# Editing a nanobody against a plasmid replication protein

The target is a plasmid replication protein from Lactobacillales, possibly a single domain of it: MKNEEYKTIKELADDLGVTKQTVQYHYKSFADKETVLSDKGAILLDRRLQELLSEKIGKKNIEKPTK

The starting nanobody, numbered sequentially like the target: QVQLQESGGGLVQAGGSLTLSCAVSGLTSSDYIIGWFRQAPGKEREFVAAIDLSGGRLYYTDSVKGRFTISRDNAKNTVFLQMNSLKPEDTAVYYCAAINRRDYDGDLYVDEFDYWGQGTQVTVSS

This is the structural model for those sequences.
């Protein structure tokens, strides 16, 4: 059944402190064949995808590097 | 020139099914996304479903997911929208549209689609 707590790619990127491009890059690696869109065409990430992406990106980006 | 022609619209009872076709010609590569949009009277044009011709990825709005299926003919440049469990609120003019993915960053906003068909009317009676 659908999760009602969708986030856009930008919203998740903001939550994780990374660029939209970073989330898009990893999203392509996890994306099922089907993607949910808003009625305006924004990609919507369900709770499952948010958790998968957060774990993947968080583990690879232990801290915002440098300086 | 990319050209799109919709067909298959008509009158159908609520709960029924209908298949829309979009004949696509003039594509210069497989780097296009073909989408279906709809516009009901007095409303803004909205996204329905799309297919990425290069990777086969499918896109649906939440309101149609599980009821509508987008697909393509393997041998031809024809994209189909199978509409099942139709509701009166699905009544609209349905448009086929195309965007070249090379100039696109992931989201599929309606105002970024470059090529449009003429539209086909779908009317769902109660």

Every structure and outcome here comes from a prediction model, and none was measured in the lab.

## Y59R

The first variant put arginine in place of Y59, a tyrosine in the nanobody's CDR2 that rested against T35 and L37 on a strand of the target. The edit was predicted to impair binding, and the starting design remained the baseline. The model could not place the variant reliably. A flexible, charged side chain probably covers that mostly nonpolar patch less well than a flat ring.

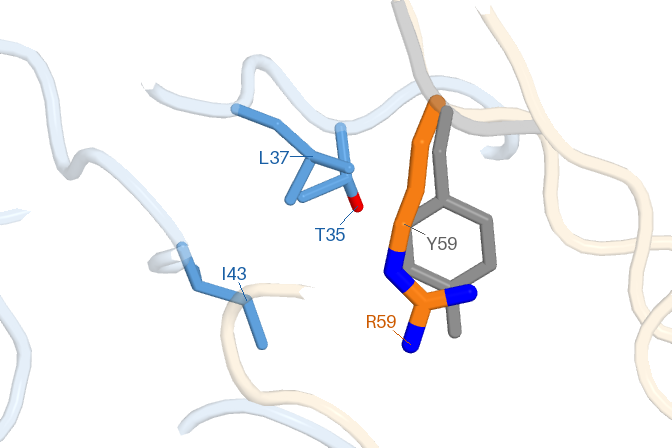
Y59R laid onto the earlier pose, with the old side chain in gray, the new one in orange and target residues T35, L37 and I43 in blue. These views use one predicted model apiece and draw its polar contacts as dashes; the discussion ignores those that don't recur across predictions.

## L108Y

In CDR3, L108 leaned on the target's L37 and made a backbone hydrogen bond with its G41. With tyrosine there, the nanobody came out behind in the prediction. No dependable pose emerged, but the larger ring may have been hard to fit where the two backbones come so close.

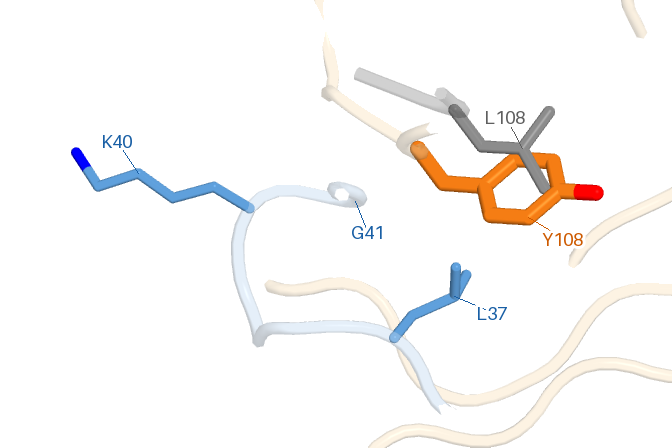
L108Y laid onto the earlier pose, near target residues L37, K40 and G41.

## D107S

The neighboring D107 formed a salt bridge with the target's K20, touched A42 and hydrogen bonded to the backbone of I43. Changing it to serine was predicted to diminish binding and left the pose uncertain. Serine can still form hydrogen bonds, but it is shorter and neutral, so it likely could not replace a carboxylate serving both a lysine and the backbone.

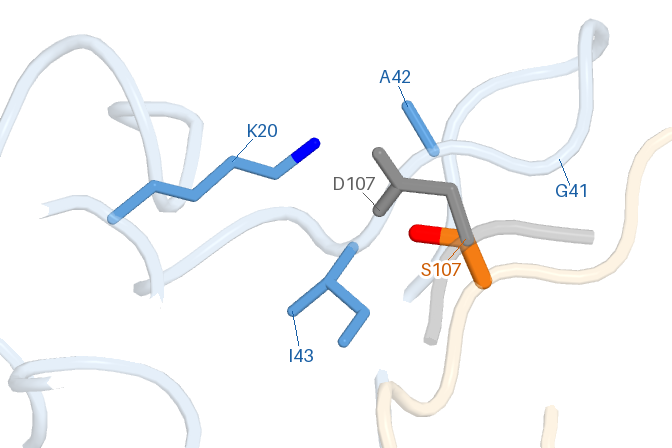
D107S with target residues K20, G41, A42 and I43.

## D105E/G106L

This variant changed two CDR3 residues that made little contact: D105 grazed the target's Q24, and G106 brushed Q24 and I43. The pair was predicted to improve binding greatly and became the baseline.

E105, one carbon longer than aspartate, reached the target's K20 to form a salt bridge. L106 settled against Q24, Y27 and K28 on the target's helix, and its backbone hydrogen bonded to Q24. Meanwhile the nanobody's L108 lost contact with L37. Covering helix surface that glycine had left bare plausibly helped, though neither edit was tested alone.

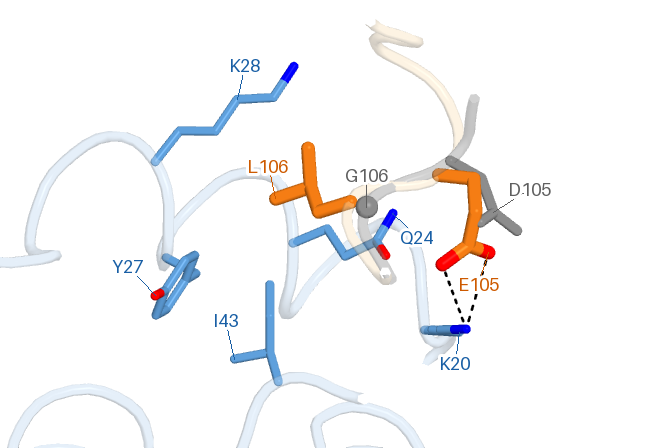
D105E/G106L with target residues K20, Q24, Y27, K28 and I43.

## E105Y

Next, tyrosine replaced E105, the new partner of the target's K20. Predicted binding was essentially unchanged, and the baseline kept glutamate.

Y105 gave up the salt bridge, lay against the target's Y27, K28 and A31, and bonded to Q24 through its backbone. The nanobody's Y104 and L106 lost their hydrogen bonds to Q24 and F47 left G41, while T61, D62 and L108 gained contacts with L37. These trades apparently balanced, suggesting that this salt bridge was replaceable.

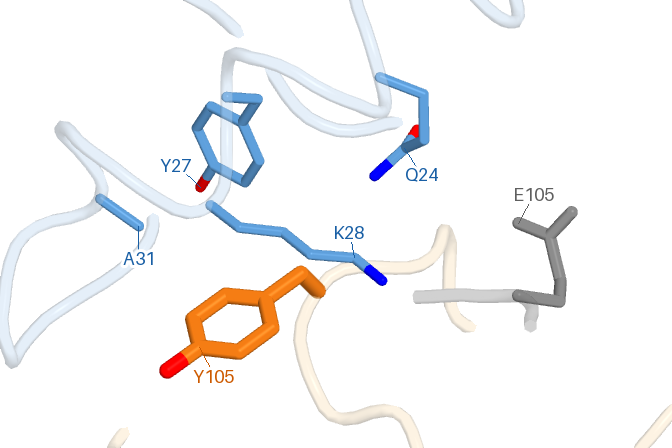
E105Y with target residues Q24, Y27, K28 and A31, the old binder laid onto the new pose.

## G56E/L106Q

G56 in CDR2 only skimmed the target's K33, whereas L106 sat against Q24, Y27 and K28. Replacing them with glutamate and glutamine made the nanobody far less likely to bind, by the model. It had no reliable pose. A polar amide in place of leucine's nonpolar tip is a plausible cause, although G56E may have contributed.

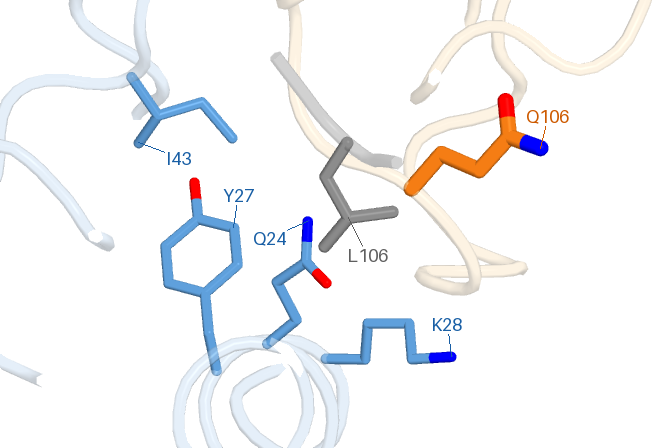
L106Q with target residues Q24, Y27, K28 and I43.

## L108F

In this baseline, L108's steady contact was its backbone hydrogen bond with the target's G41. Phenylalanine there brought a large predicted loss, with no settled pose. Since it lacks tyrosine's hydroxyl and also fared poorly, the trouble at this position seems to be the size or shape of a ring.

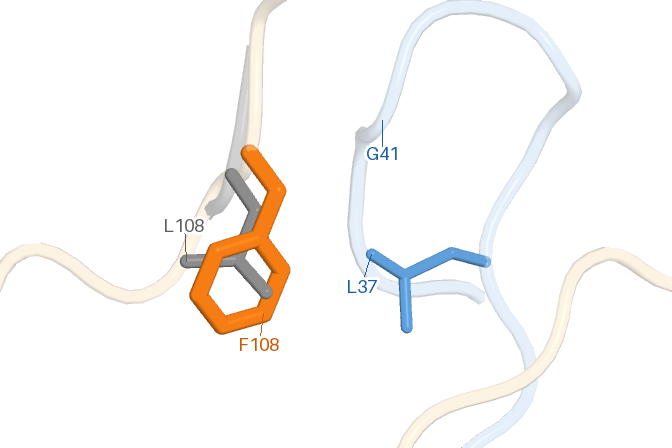
L108F with target residues L37 and G41.

## Y109G

CDR3's Y109 lay against A42 in a target loop. Cutting it back to glycine was predicted to diminish binding sharply, and the model could not dock the variant with confidence. The edit removed the ring and added backbone freedom, so it may have both uncovered A42 and loosened CDR3.

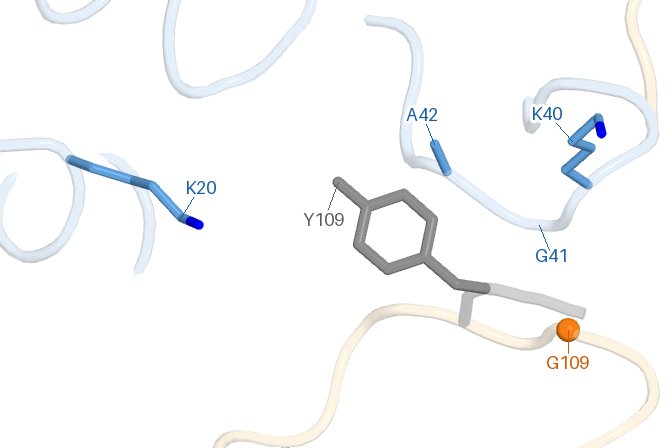
Y109G with target residues K20, K40, G41 and A42.

## D103K

D103, also in CDR3, held the target's K28 through a salt bridge and a backbone hydrogen bond. Reversing its charge with lysine came out behind in the prediction. K103 made only glancing contact with K28, as expected if attraction had turned into repulsion between two lysines.

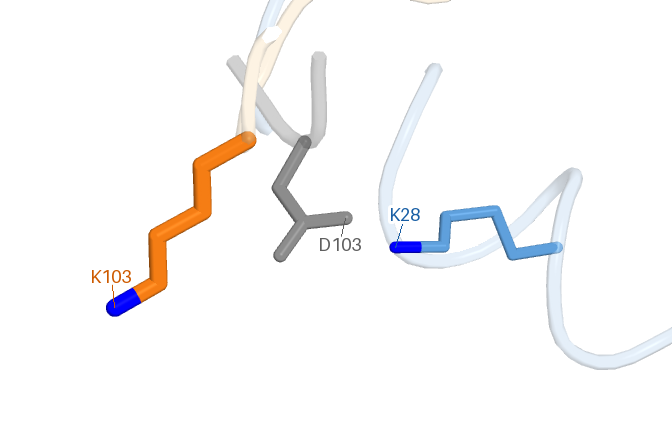
D103K with target residue K28.

## T28D/L106G/D114G

This variant returned L106, which covered the target's Q24, Y27 and K28, to glycine. It also changed the nanobody's T28 in CDR1 and D114 in CDR3, neither of which touched the target consistently. The result was a large predicted loss.

G106 merely grazed Q24 and I43, and the other two positions stayed out of contact. E105 lost its salt bridge to K20, Y104 its hydrogen bond to Q24 and F47 its contact with G41, although T61 and L108 picked up L37. Removing leucine is the likeliest cause, as its neighbors' hold on the helix went with it, but the edits were not separated.

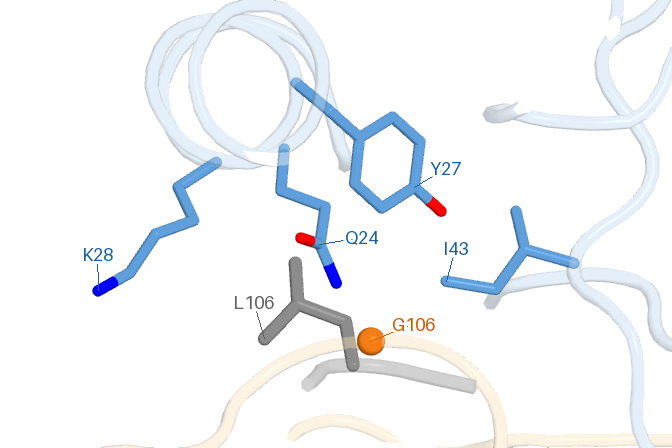
L106G with target residues Q24, Y27, K28 and I43.

## Y59E

The nanobody's Y59, still resting on the target's T35 and L37, now became glutamate. This was predicted to impair binding severely and gave no trustworthy pose. With both charges having fared poorly here, the patch appears to favor an uncharged, largely nonpolar cover.

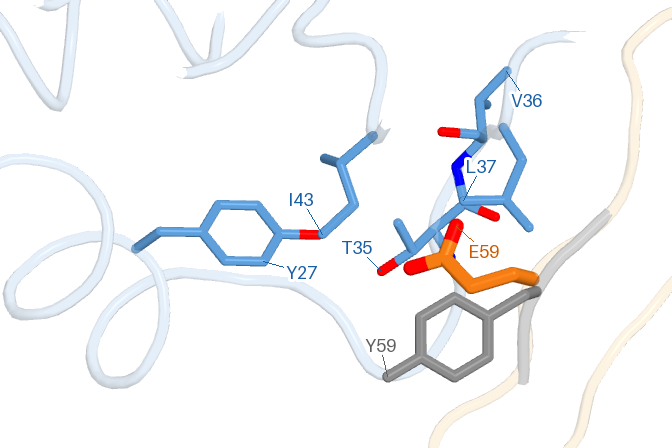
Y59E laid onto the earlier pose, near target residues Y27, T35, V36, L37 and I43.

## Y109R

Arginine took the place of Y109, the ring against the target's A42. The variant came out far behind in the prediction, and its placement was uncertain. Length alone evidently did not replace the ring, and a positive charge may sit badly near the target's K20 and K40.

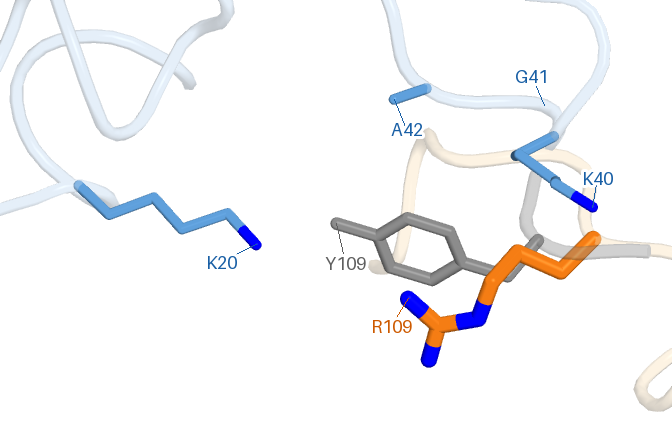
Y109R with target residues K20, K40, G41 and A42.

## Y109D

The same tyrosine on the target's A42 was then changed to aspartate. By the model, this nanobody was much less likely to bind, and it too lacked a convincing pose. Nearby lysines did not rescue a negative charge, which points to the missing ring as the common problem.

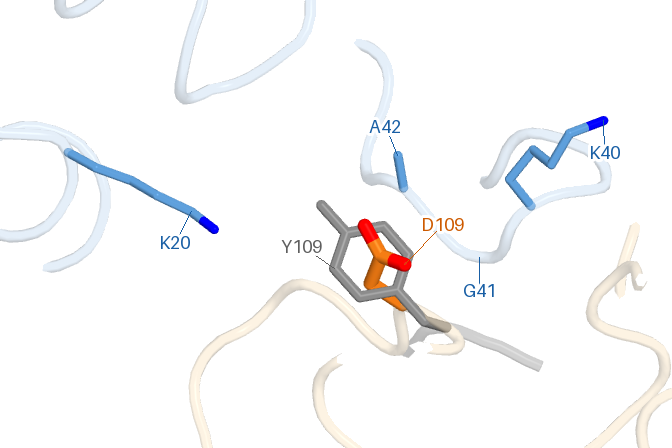
Y109D with target residues K20, K40, G41 and A42.

## L58M/Y104L/Y109F

L58 in CDR2 paired its backbone with the target's K33 and T35 and touched E34. In CDR3, Y104's backbone bonded to Q24, and Y109 rested on A42. Changing them to methionine, leucine and phenylalanine, respectively, produced a large predicted loss.

Without a reliable pose, the contacts offer no explanation. Y104L was the biggest change in shape and might have disturbed the loop, but no single edit can be blamed.

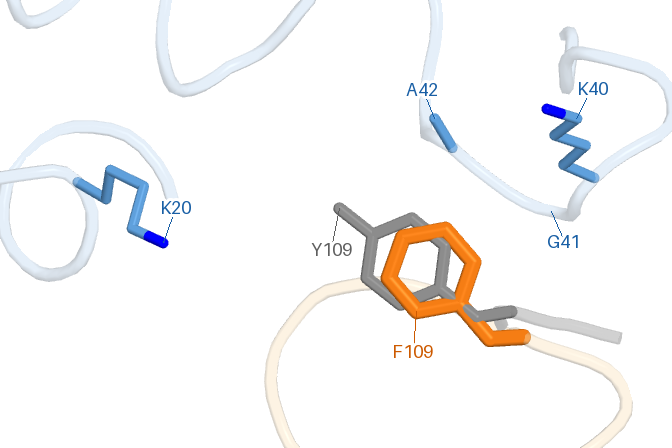
Y109F with target residues K20, K40, G41 and A42.

## R57Q

R57 in CDR2 hovered near the target's Y27, K28, A31, D32, K33 and T35 without engaging any firmly. Glutamine was predicted to boost binding, and this variant became the baseline.

Q57 hydrogen bonded to T35 and to the backbones of D32 and K33, and also nestled against K33. The nanobody's L108 regained contact with L37. The shorter, neutral amide, which both donates and accepts hydrogen bonds, probably suited this edge better than a positive charge near K28 and K33.

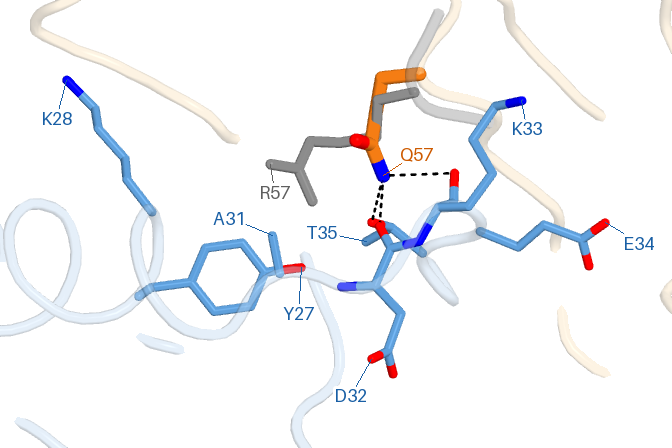
R57Q with target residues Y27, K28, A31, D32, K33, E34 and T35.

## G56D/Y109F/D114G

Here aspartate replaced G56, which skimmed the target's K33, phenylalanine replaced Y109, now lying on both G41 and A42, and glycine replaced D114, which had no steady partner. The combination came out ahead in the prediction and was carried forward as the baseline.

F109 kept the contacts with G41 and A42, while D56 and G114 made no lasting ones, so the contacts do not explain the gain. Tyrosine's hydroxyl appeared dispensable, however, making Y109F a less likely culprit in L58M/Y104L/Y109F.

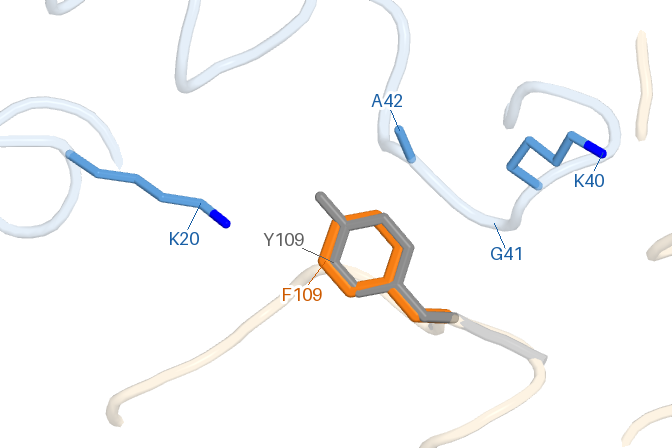
Y109F with target residues K20, K40, G41 and A42.

## L58F

The nanobody's L58, bonded to the backbones of the target's K33 and T35 and touching E34, became phenylalanine. Predicted binding held level, and leucine stayed. F58 reproduced the same contacts, suggesting that the extra bulk found nothing more to grip.

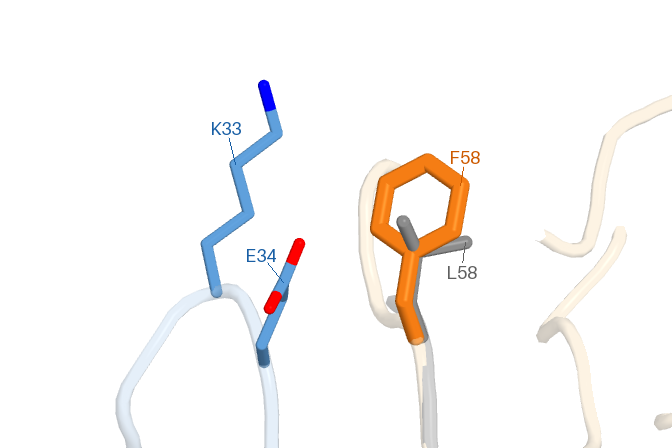
L58F with target residues K33 and E34.

## D107V/L108S

D107 engaged the target's K20, A42 and I43, while L108 touched L37 and bonded to G41. Substituting valine and serine was predicted to diminish binding drastically, leaving no credible pose. Valine cannot form aspartate's salt bridge or side-chain hydrogen bond, and serine offers L37 little nonpolar surface. Either could have mattered, and the earlier loss with D107S supports a role for the aspartate.

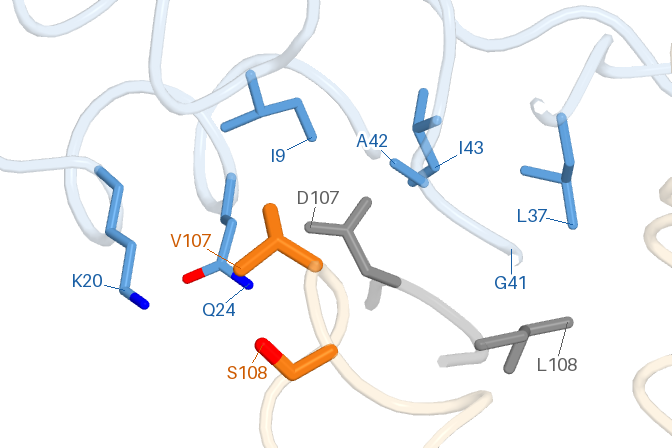
D107V/L108S with target residues I9, K20, Q24, L37, G41, A42 and I43.

## L58K

Lysine was then tried in place of L58, beside the target's K33, E34 and T35. The prediction showed no real change, so the baseline stood.

K58 kept the backbone bonds but lost contact with E34, forming no salt bridge to it. Elsewhere, the nanobody's D103 gained a backbone hydrogen bond to K28. Position 58 seems to work mainly through its backbone.

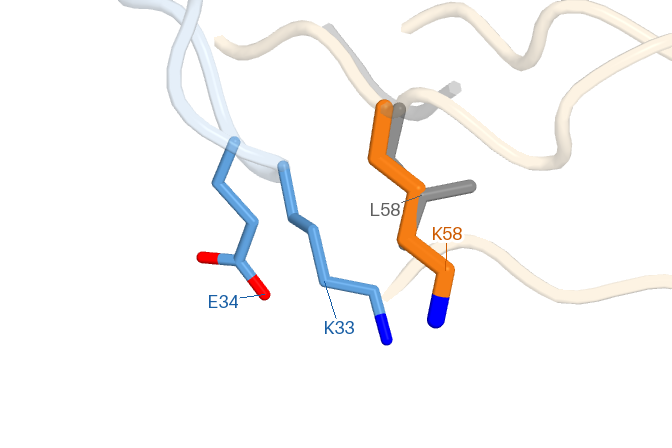
L58K with target residues K33 and E34.

## The final design and what the target wants

The best design carried G56D/R57Q/D105E/G106L/Y109F/D114G. It had a confidently modelled interface and came out far ahead of the start in the prediction.

Its sequence: QVQLQESGGGLVQAGGSLTLSCAVSGLTSSDYIIGWFRQAPGKEREFVAAIDLSGDQLYYTDSVKGRFTISRDNAKNTVFLQMNSLKPEDTAVYYCAAINRRDYELDLFVDEFGYWGQGTQVTVSS

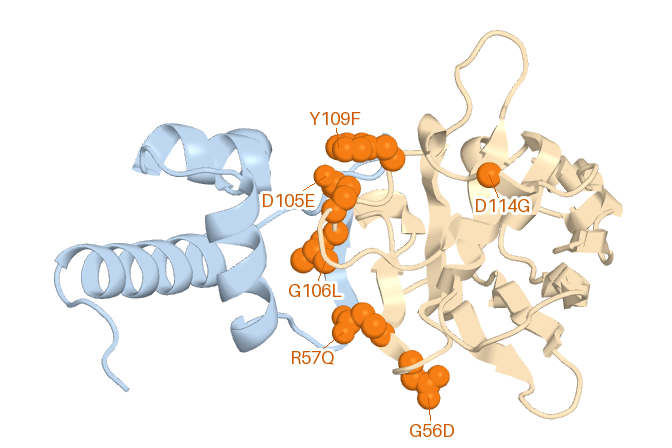
The final complex, with the target in pale blue, the nanobody in pale orange and side chains that differ from the start as orange spheres.

Along the target's K33 to L37 stretch, the predictions favor backbone pairing through nanobody positions 58 and 60, with framework F47 against L37 and D39. Position 58 tolerated leucine, phenylalanine or lysine. Its neighbors were more selective: neutral, hydrogen-bonding glutamine was preferred to arginine at 57, and tyrosine to either charge at 59.

On the target's helix and the G41 to I43 loop, the predictions favor nonpolar leucine at CDR3 position 106, though it was only ever changed alongside other residues. They also favor aspartate at 107 for K20 and the I43 backbone, leucine at 108 beside L37, and an aromatic ring at 109 over G41 and A42. Position 105 accepted glutamate or tyrosine.

By the model, the things to avoid are a charge at 59, lysine at 103 facing the target's K28, removing the carboxylate at 107, a ring at 108, and glycine or a charged residue at 109.